Interviewer: The target is a WYL domain-containing protein from Alphaproteobacteria: MPSVTFEAFRQAIVSKKQIVCTYHGLIREVCPHTLGYNQAGGEQALVFQFAGQSSKGLPPGGEWRCLDLSQVNSVSARDGQWHTAPNHSLPQTCVARVTAEVSH

The starting minibinder is: MSEEERLERYRRIARRVAKKYKIPVTEEDIEGVAKYLLEYDEDENGNIPFVIADALHRDDYRGYLRKLGLIR

Structure prediction before any mutation:
């Protein structure tokens, strides 16, 4: 049965909302793009982090992150500008079994 | 994994991706991508080929790396 976090990410993908959450102890502001499971059956999301904190720093304009949803806490959804990266031409490898994917 | 080992792994993946997608790259390009990932990559498990491929396909990739101070 999917976690509460998983369902929150699914709803944000369907509604194209931003997510603010805590991941590895740091507050992240992300646009979730792909949701599903990794090869081991863990809940995963491919997100574009456009703001917030990062352990290594966040490059200008943001960066893709592959989130292990079991390590995500304090999830809230909000309206806002949709952030993505241009020229994303290759298949993602974060999510092996896709359950939801943002519409373009 | 040590920083040097991570950097060498990033170089190998960058070369493999460039070959797979026939992206013309110099050794400076490979080094710049590898250093970019060393600075900013937080996920060593599954996204590295994706992140490298996205970087190598950006229209002004070298200009972006110069702006970051990673290549000449």

Designer: Every structure and outcome here is a computer prediction, not a laboratory measurement.

Interviewer: How does E42Y/L68V look for binding?

Designer: Poor; predicted binding deteriorates. The binder loses a negative charge in a loop and shortens a side chain in helix 4. Neither version docks convincingly, so contacts cannot explain the drop.

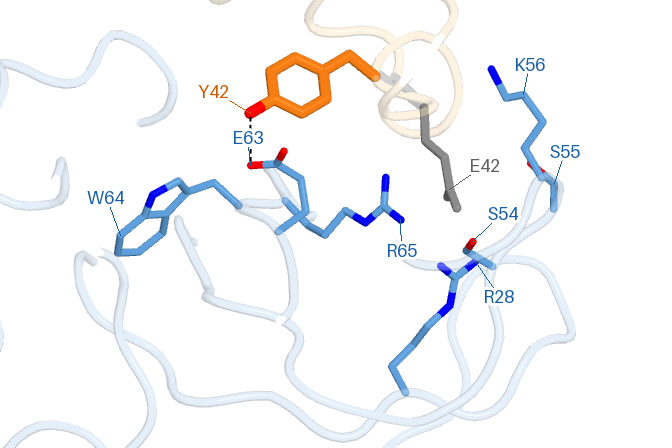
Binder replacement E42Y with target Arg28, Lys56 and Arg65, showing the old side chain in gray, the new in orange and target residues in blue. The close-ups each come from a single predicted structure, whose polar contacts are dashed; some don't hold up in repeat predictions, and the text doesn't count them.

Interviewer: Is L38K/E42N/A53I/D59A a stronger or weaker binder than the incumbent, our best design so far?

Designer: Weaker, by prediction. These replacements in helices 2 and 3 and the loops make the binder more positive, but its placement remains uncertain.

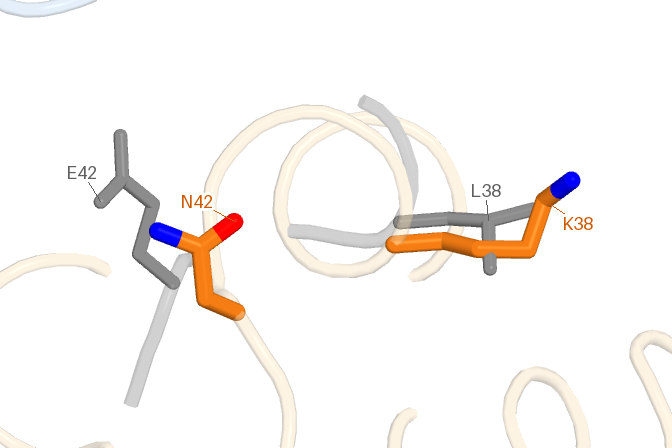
E42N and L38K, with no target residue close enough to draw.

Interviewer: Does Y40K/E42Y/G46H/D54Y outperform the incumbent?

Designer: No, it is expected to underperform. Helix 2 loses a ring while the following loop and helix 3 gain some, and no dependable interface emerges.

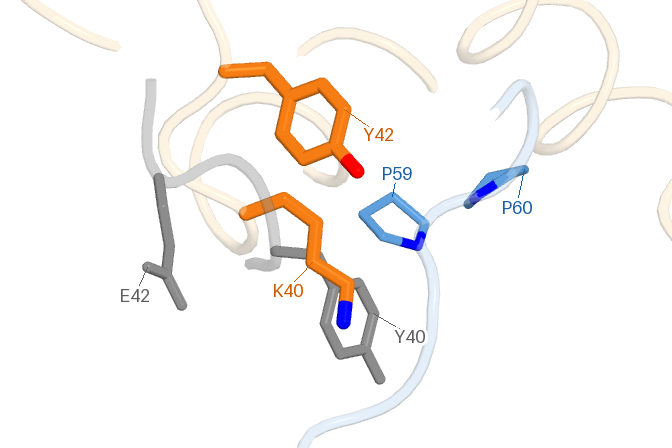
E42Y and Y40K with target Pro59 and Pro60.

Interviewer: What's the verdict on Y21W/Y36E?

Designer: Unfavourable, with weaker predicted binding. Helix 1 gets a larger ring and helix 2 trades one for an acid. There are no reliable contacts to compare.

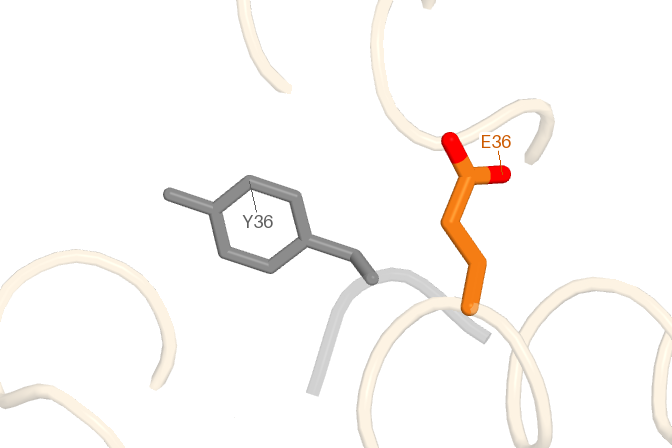
Y36E, with no target residue within drawing range.

Interviewer: How does E42K/A53V look?

Designer: Poor; modelled binding declines. Reversing the loop's charge and adding a branched side chain to helix 3 leaves the docking unresolved.

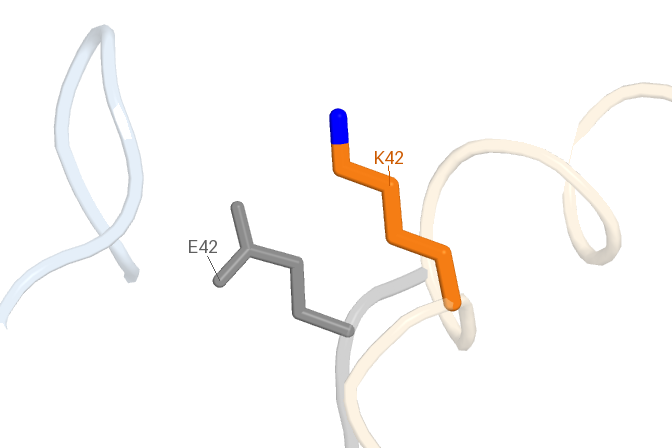
E42K, with no target residue near enough to show.

Interviewer: Is G46Q/N47I/F50N/D54L stronger or weaker?

Designer: Weaker in the prediction. This rearranges polar and hydrophobic groups along helix 3, again without a trustworthy pose to interpret.

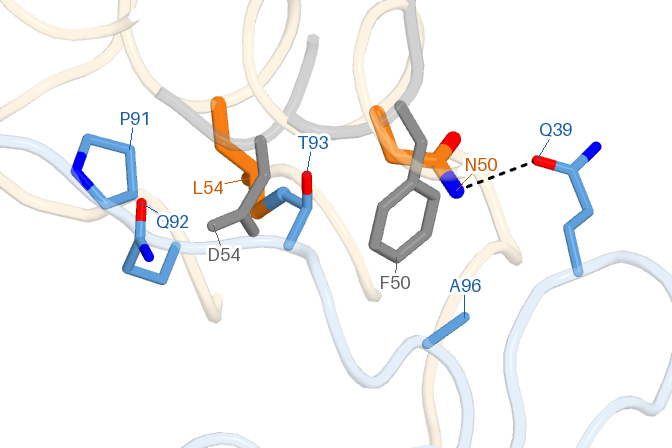
F50N and D54L with target Pro91, Gln92 and Thr93.

Interviewer: Would you say A53G/Y64F beats the incumbent?

Designer: No, it is predicted to fall short. Helix 3 loses a methyl group and helix 4 a hydroxyl. The cause is unclear, and the starting design stays.

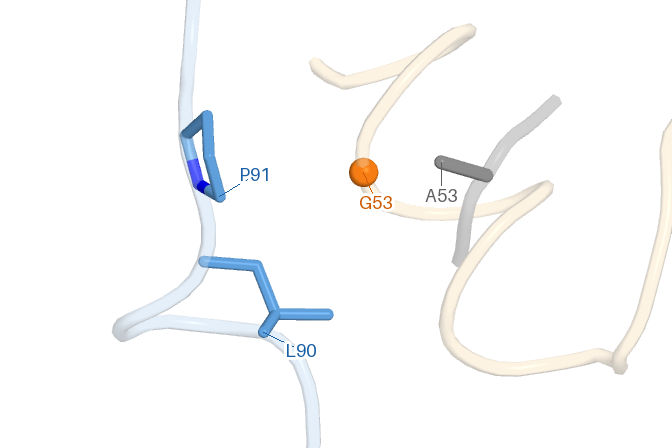
A53G with target Leu90 and Pro91.

Interviewer: Your verdict on D41L/N47L/F50Y/A53E?

Designer: Favourable: predicted binding improves greatly, and this becomes the incumbent. A defined pose now appears. On binder helix 3, Leu47 rests against target Arg65 and Cys66, Tyr50 against target Leu46, Trp64, Pro91 and Gln92, and Glu53 against target Leu90. In the binder's loop, Leu41 makes a backbone hydrogen bond to target Lys56. Leucine and tyrosine plausibly suit this largely nonpolar patch, but no single replacement can take the credit.

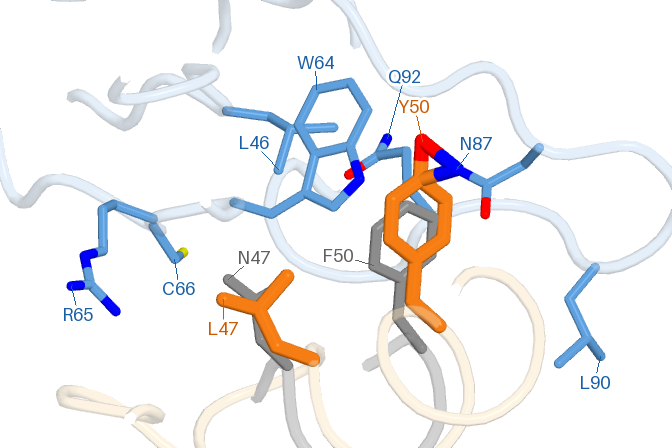
F50Y and N47L with target Leu46, Trp64, Arg65, Cys66 and Gln92.

Interviewer: How does G46V/P49Y look for binding?

Designer: Promising: computed binding improves, so both helix 3 replacements are kept. Binder Val46 retains glycine's backbone hydrogen bond to target Thr93 and adds packing against Cys66 and Cys94, which may explain the gain. Tyr49, like the proline before it, has no lasting contact. Binder Leu47 also reaches target Trp64, and binder Glu39 bonds backbone to backbone with target Gly57, though binder Glu42 stops packing against target Ser54.

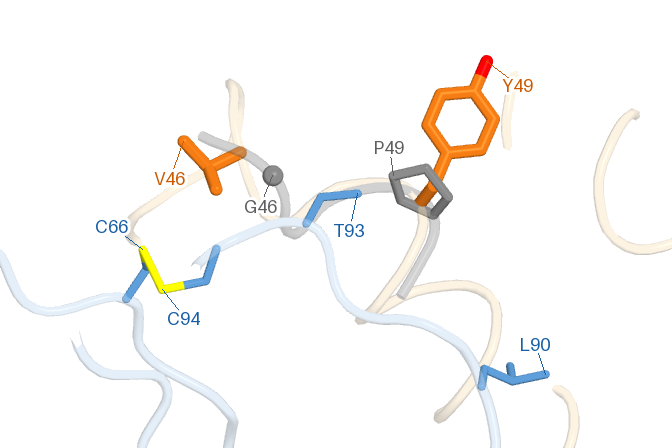
G46V and P49Y with target Cys66, Thr93 and Cys94.

Interviewer: Is E42Y/E53W stronger or weaker than that?

Designer: Far weaker, as modelled, with no dependable pose left. In the incumbent, binder Glu42 forms salt bridges with target Arg28 and Arg65 and hydrogen bonds with Ser54 and Ser55. Tyrosine cannot supply that charge, a likely cost. Tryptophan might also be too bulky where binder Glu53 met target Leu90.

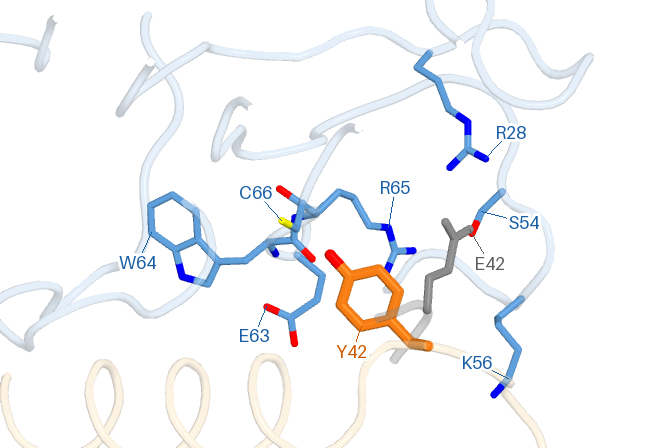
E42Y with target Arg28, Ser54 and Arg65.

Interviewer: Does V46I/L47M outperform the incumbent?

Designer: Yes, it is predicted to, and it takes over. Binder Ile46 keeps target Cys66 and the backbone bond to Thr93 but leaves Cys94. Met47 keeps target Trp64 and Cys66, gives up Arg65 and gains Leu46 and Cys94, so its flexible chain may fit this hydrophobic surface better. Binder Tyr50 adds packing against target Asn87 and binder Tyr64 engages target Gly61, while binder Glu42 moves off target Lys56.

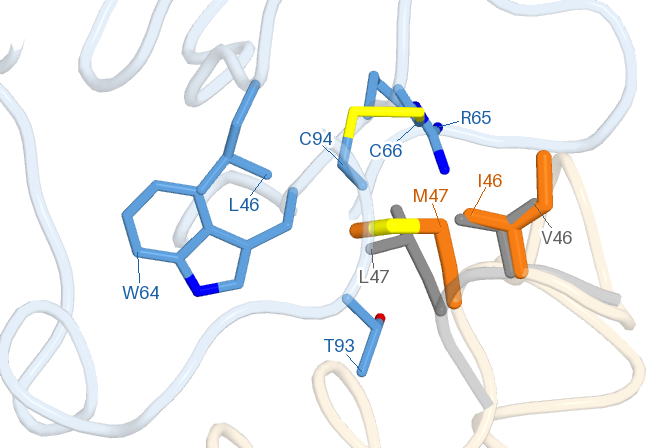
L47M and V46I with target Leu46, Trp64, Cys66 and Cys94.

Interviewer: What's the verdict on Y21F/Y36M/E53K/D54T?

Designer: Unfavourable: predicted binding is much weaker and the pose becomes uncertain. Binder Tyr21 and Glu53 had touched target Leu90. Binder Tyr36 lay against target Pro59 and hydrogen-bonded to Glu63, a bond methionine is ill equipped to make. Binder Asp54 packed against target Trp64 near the like-charged Glu63. Any relief from removing that repulsion seems outweighed.

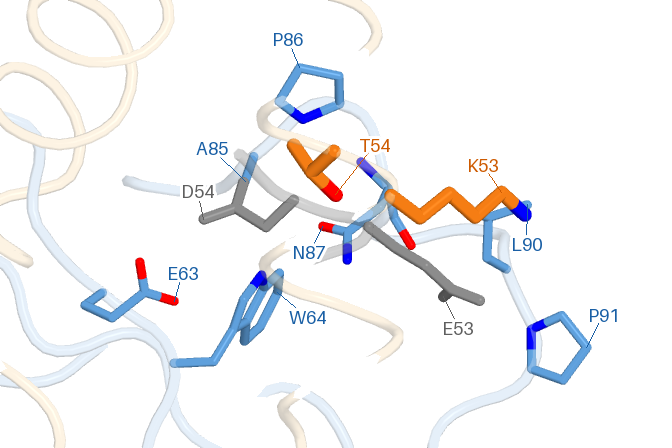
D54T and E53K with target Glu63, Trp64 and Leu90.

Interviewer: How does Y40W/D54I look?

Designer: Poor; expected binding deteriorates sharply, and the docking is no longer reliable. Binder Tyr40 had lain along the target loop at Gly57, Leu58 and Pro59, with a backbone hydrogen bond to Arg65. Tryptophan may crowd that fit, or isoleucine may sit badly where binder Asp54 met target Trp64. This mutant cannot separate the two.

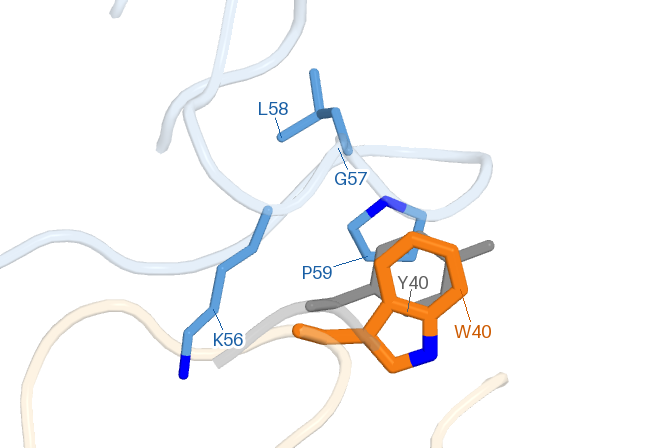
Y40W with target Gly57, Leu58 and Pro59.

Interviewer: Is I46S/V51F/H57Q/Y64F stronger or weaker?

Designer: Much weaker, by prediction. Binder Ser46 only grazes target Cys66, Thr93 and Cys94, losing isoleucine's packing and backbone bond. Phe64 lacks the hydroxyl that presumably bonded to target Gly61's backbone, and loses that contact. Binder position 57 stays marginal near target Leu90. Phe51 adds target Trp64 to valine's contact with Glu63, but binder Tyr21, Tyr50 and Asp54 all shed contacts. Those losses apparently outweigh this and small gains in the binder's loop.

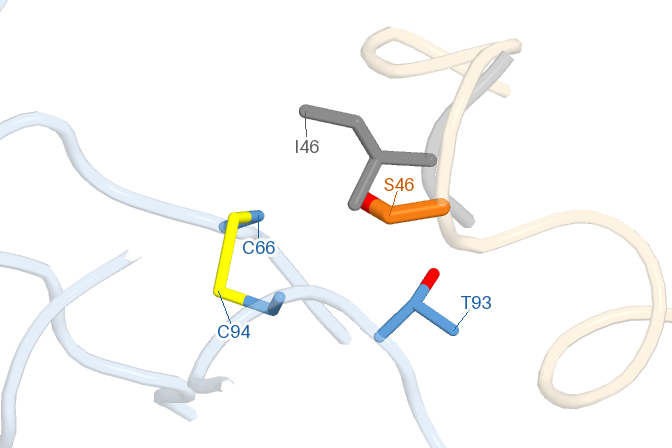
I46S with target Cys66, Thr93 and Cys94.

Interviewer: Is it fair to say E39K/E42R/D43E/D54M outperforms the incumbent?

Designer: No, it is predicted to underperform badly, without a credible pose. Binder Arg42 would put a positive charge where glutamate paired with target Arg28 and Arg65, making repulsion a likely cause. The other replacements may contribute: binder Glu39 bonded to target Gly57, Asp43 brushed target Cys66, and Asp54 touched target Trp64.

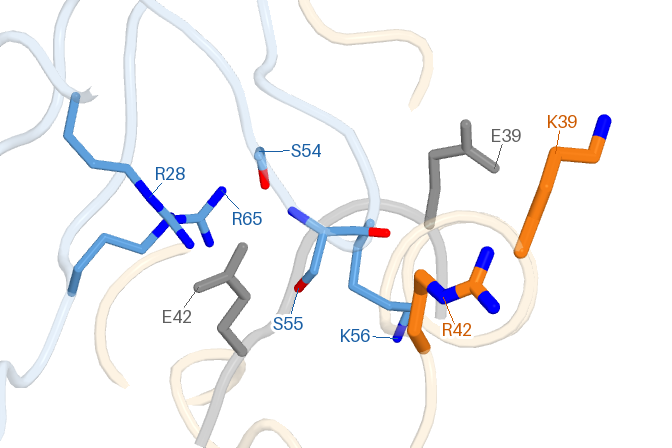
E42R and E39K with target Arg28, Lys56 and Arg65.

Interviewer: Your verdict on V51A/E53Q/D54T/Y64M?

Designer: Unfavourable, with far weaker computed binding. These binder positions had touched target Glu63, Leu90, Trp64 and Gly61, respectively, and none now holds a stable contact. The binder shifts, also losing backbone bonds to target Gly57 and Lys56. These supporting contacts may together keep it aligned.

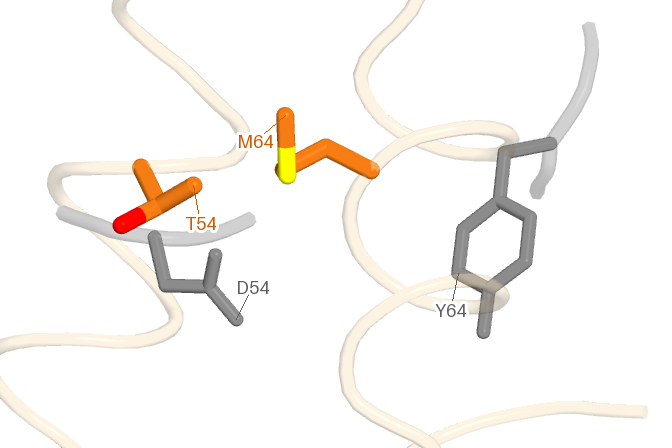
D54T and Y64M, with no target residue close enough to draw.

Interviewer: How does E39K/I46V look?

Designer: Unremarkable, with predicted binding about unchanged, so the incumbent stays. Binder Lys39 only skims target Lys56 and Gly57, losing glutamate's backbone bond. Val46 keeps the bond to target Thr93 but not the packing against Cys66. Binder Leu41 loses its bond to target Lys56, while binder Glu42 regains packing there. These particular contacts seem to allow some leeway.

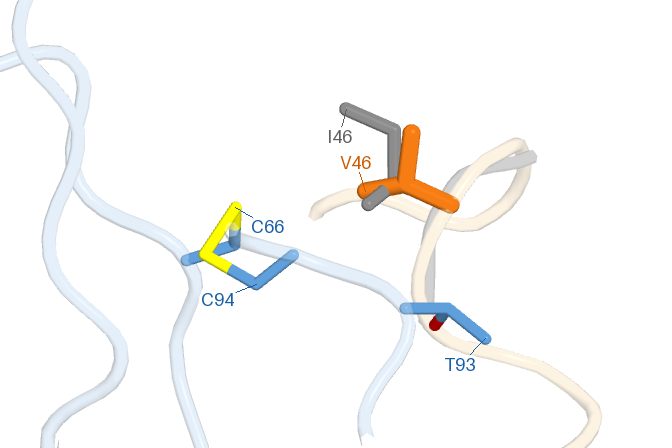
I46V with target Cys66, Thr93 and Cys94.

Interviewer: Which design comes out best overall?

Designer: The one carrying D41L/G46I/N47M/P49Y/F50Y/A53E, with a confidently modelled interface and far better predicted binding than the start: MSEEERLERYRRIARRVAKKYKIPVTEEDIEGVAKYLLEYLEDENIMIYYVIEDALHRDDYRGYLRKLGLIR

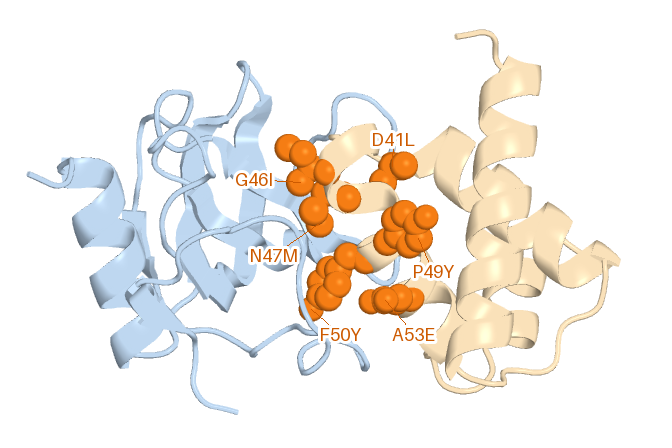
The final complex, with the target pale blue, the binder pale orange and side chains that differ from the start as orange spheres.

Interviewer: What does this target want from a binder?

Designer: The predictions favour a hydrophobic face on binder helix 3: isoleucine or valine at 46 near target Cys66 and Thr93, methionine at 47 against target Leu46, Trp64 and the cysteines, and tyrosine at 50 between target Trp64 and the loop from Asn87 to Gln92. Beside that face, they favour glutamate at binder position 42 to meet target Arg28, Arg65, Ser54 and Ser55. Binder tyrosines at 36, 40 and 64 line the target's stretch from Gly57 to Glu63, while binder Tyr21 and Glu53 rest on target Leu90.

They argue against an aromatic or positive residue at binder 42, serine at 46, and disturbing those tyrosines. Even binder Asp54, despite the like charge nearby, is never replaced with a predicted gain. All these replacements come in combination, so each preference is an inference.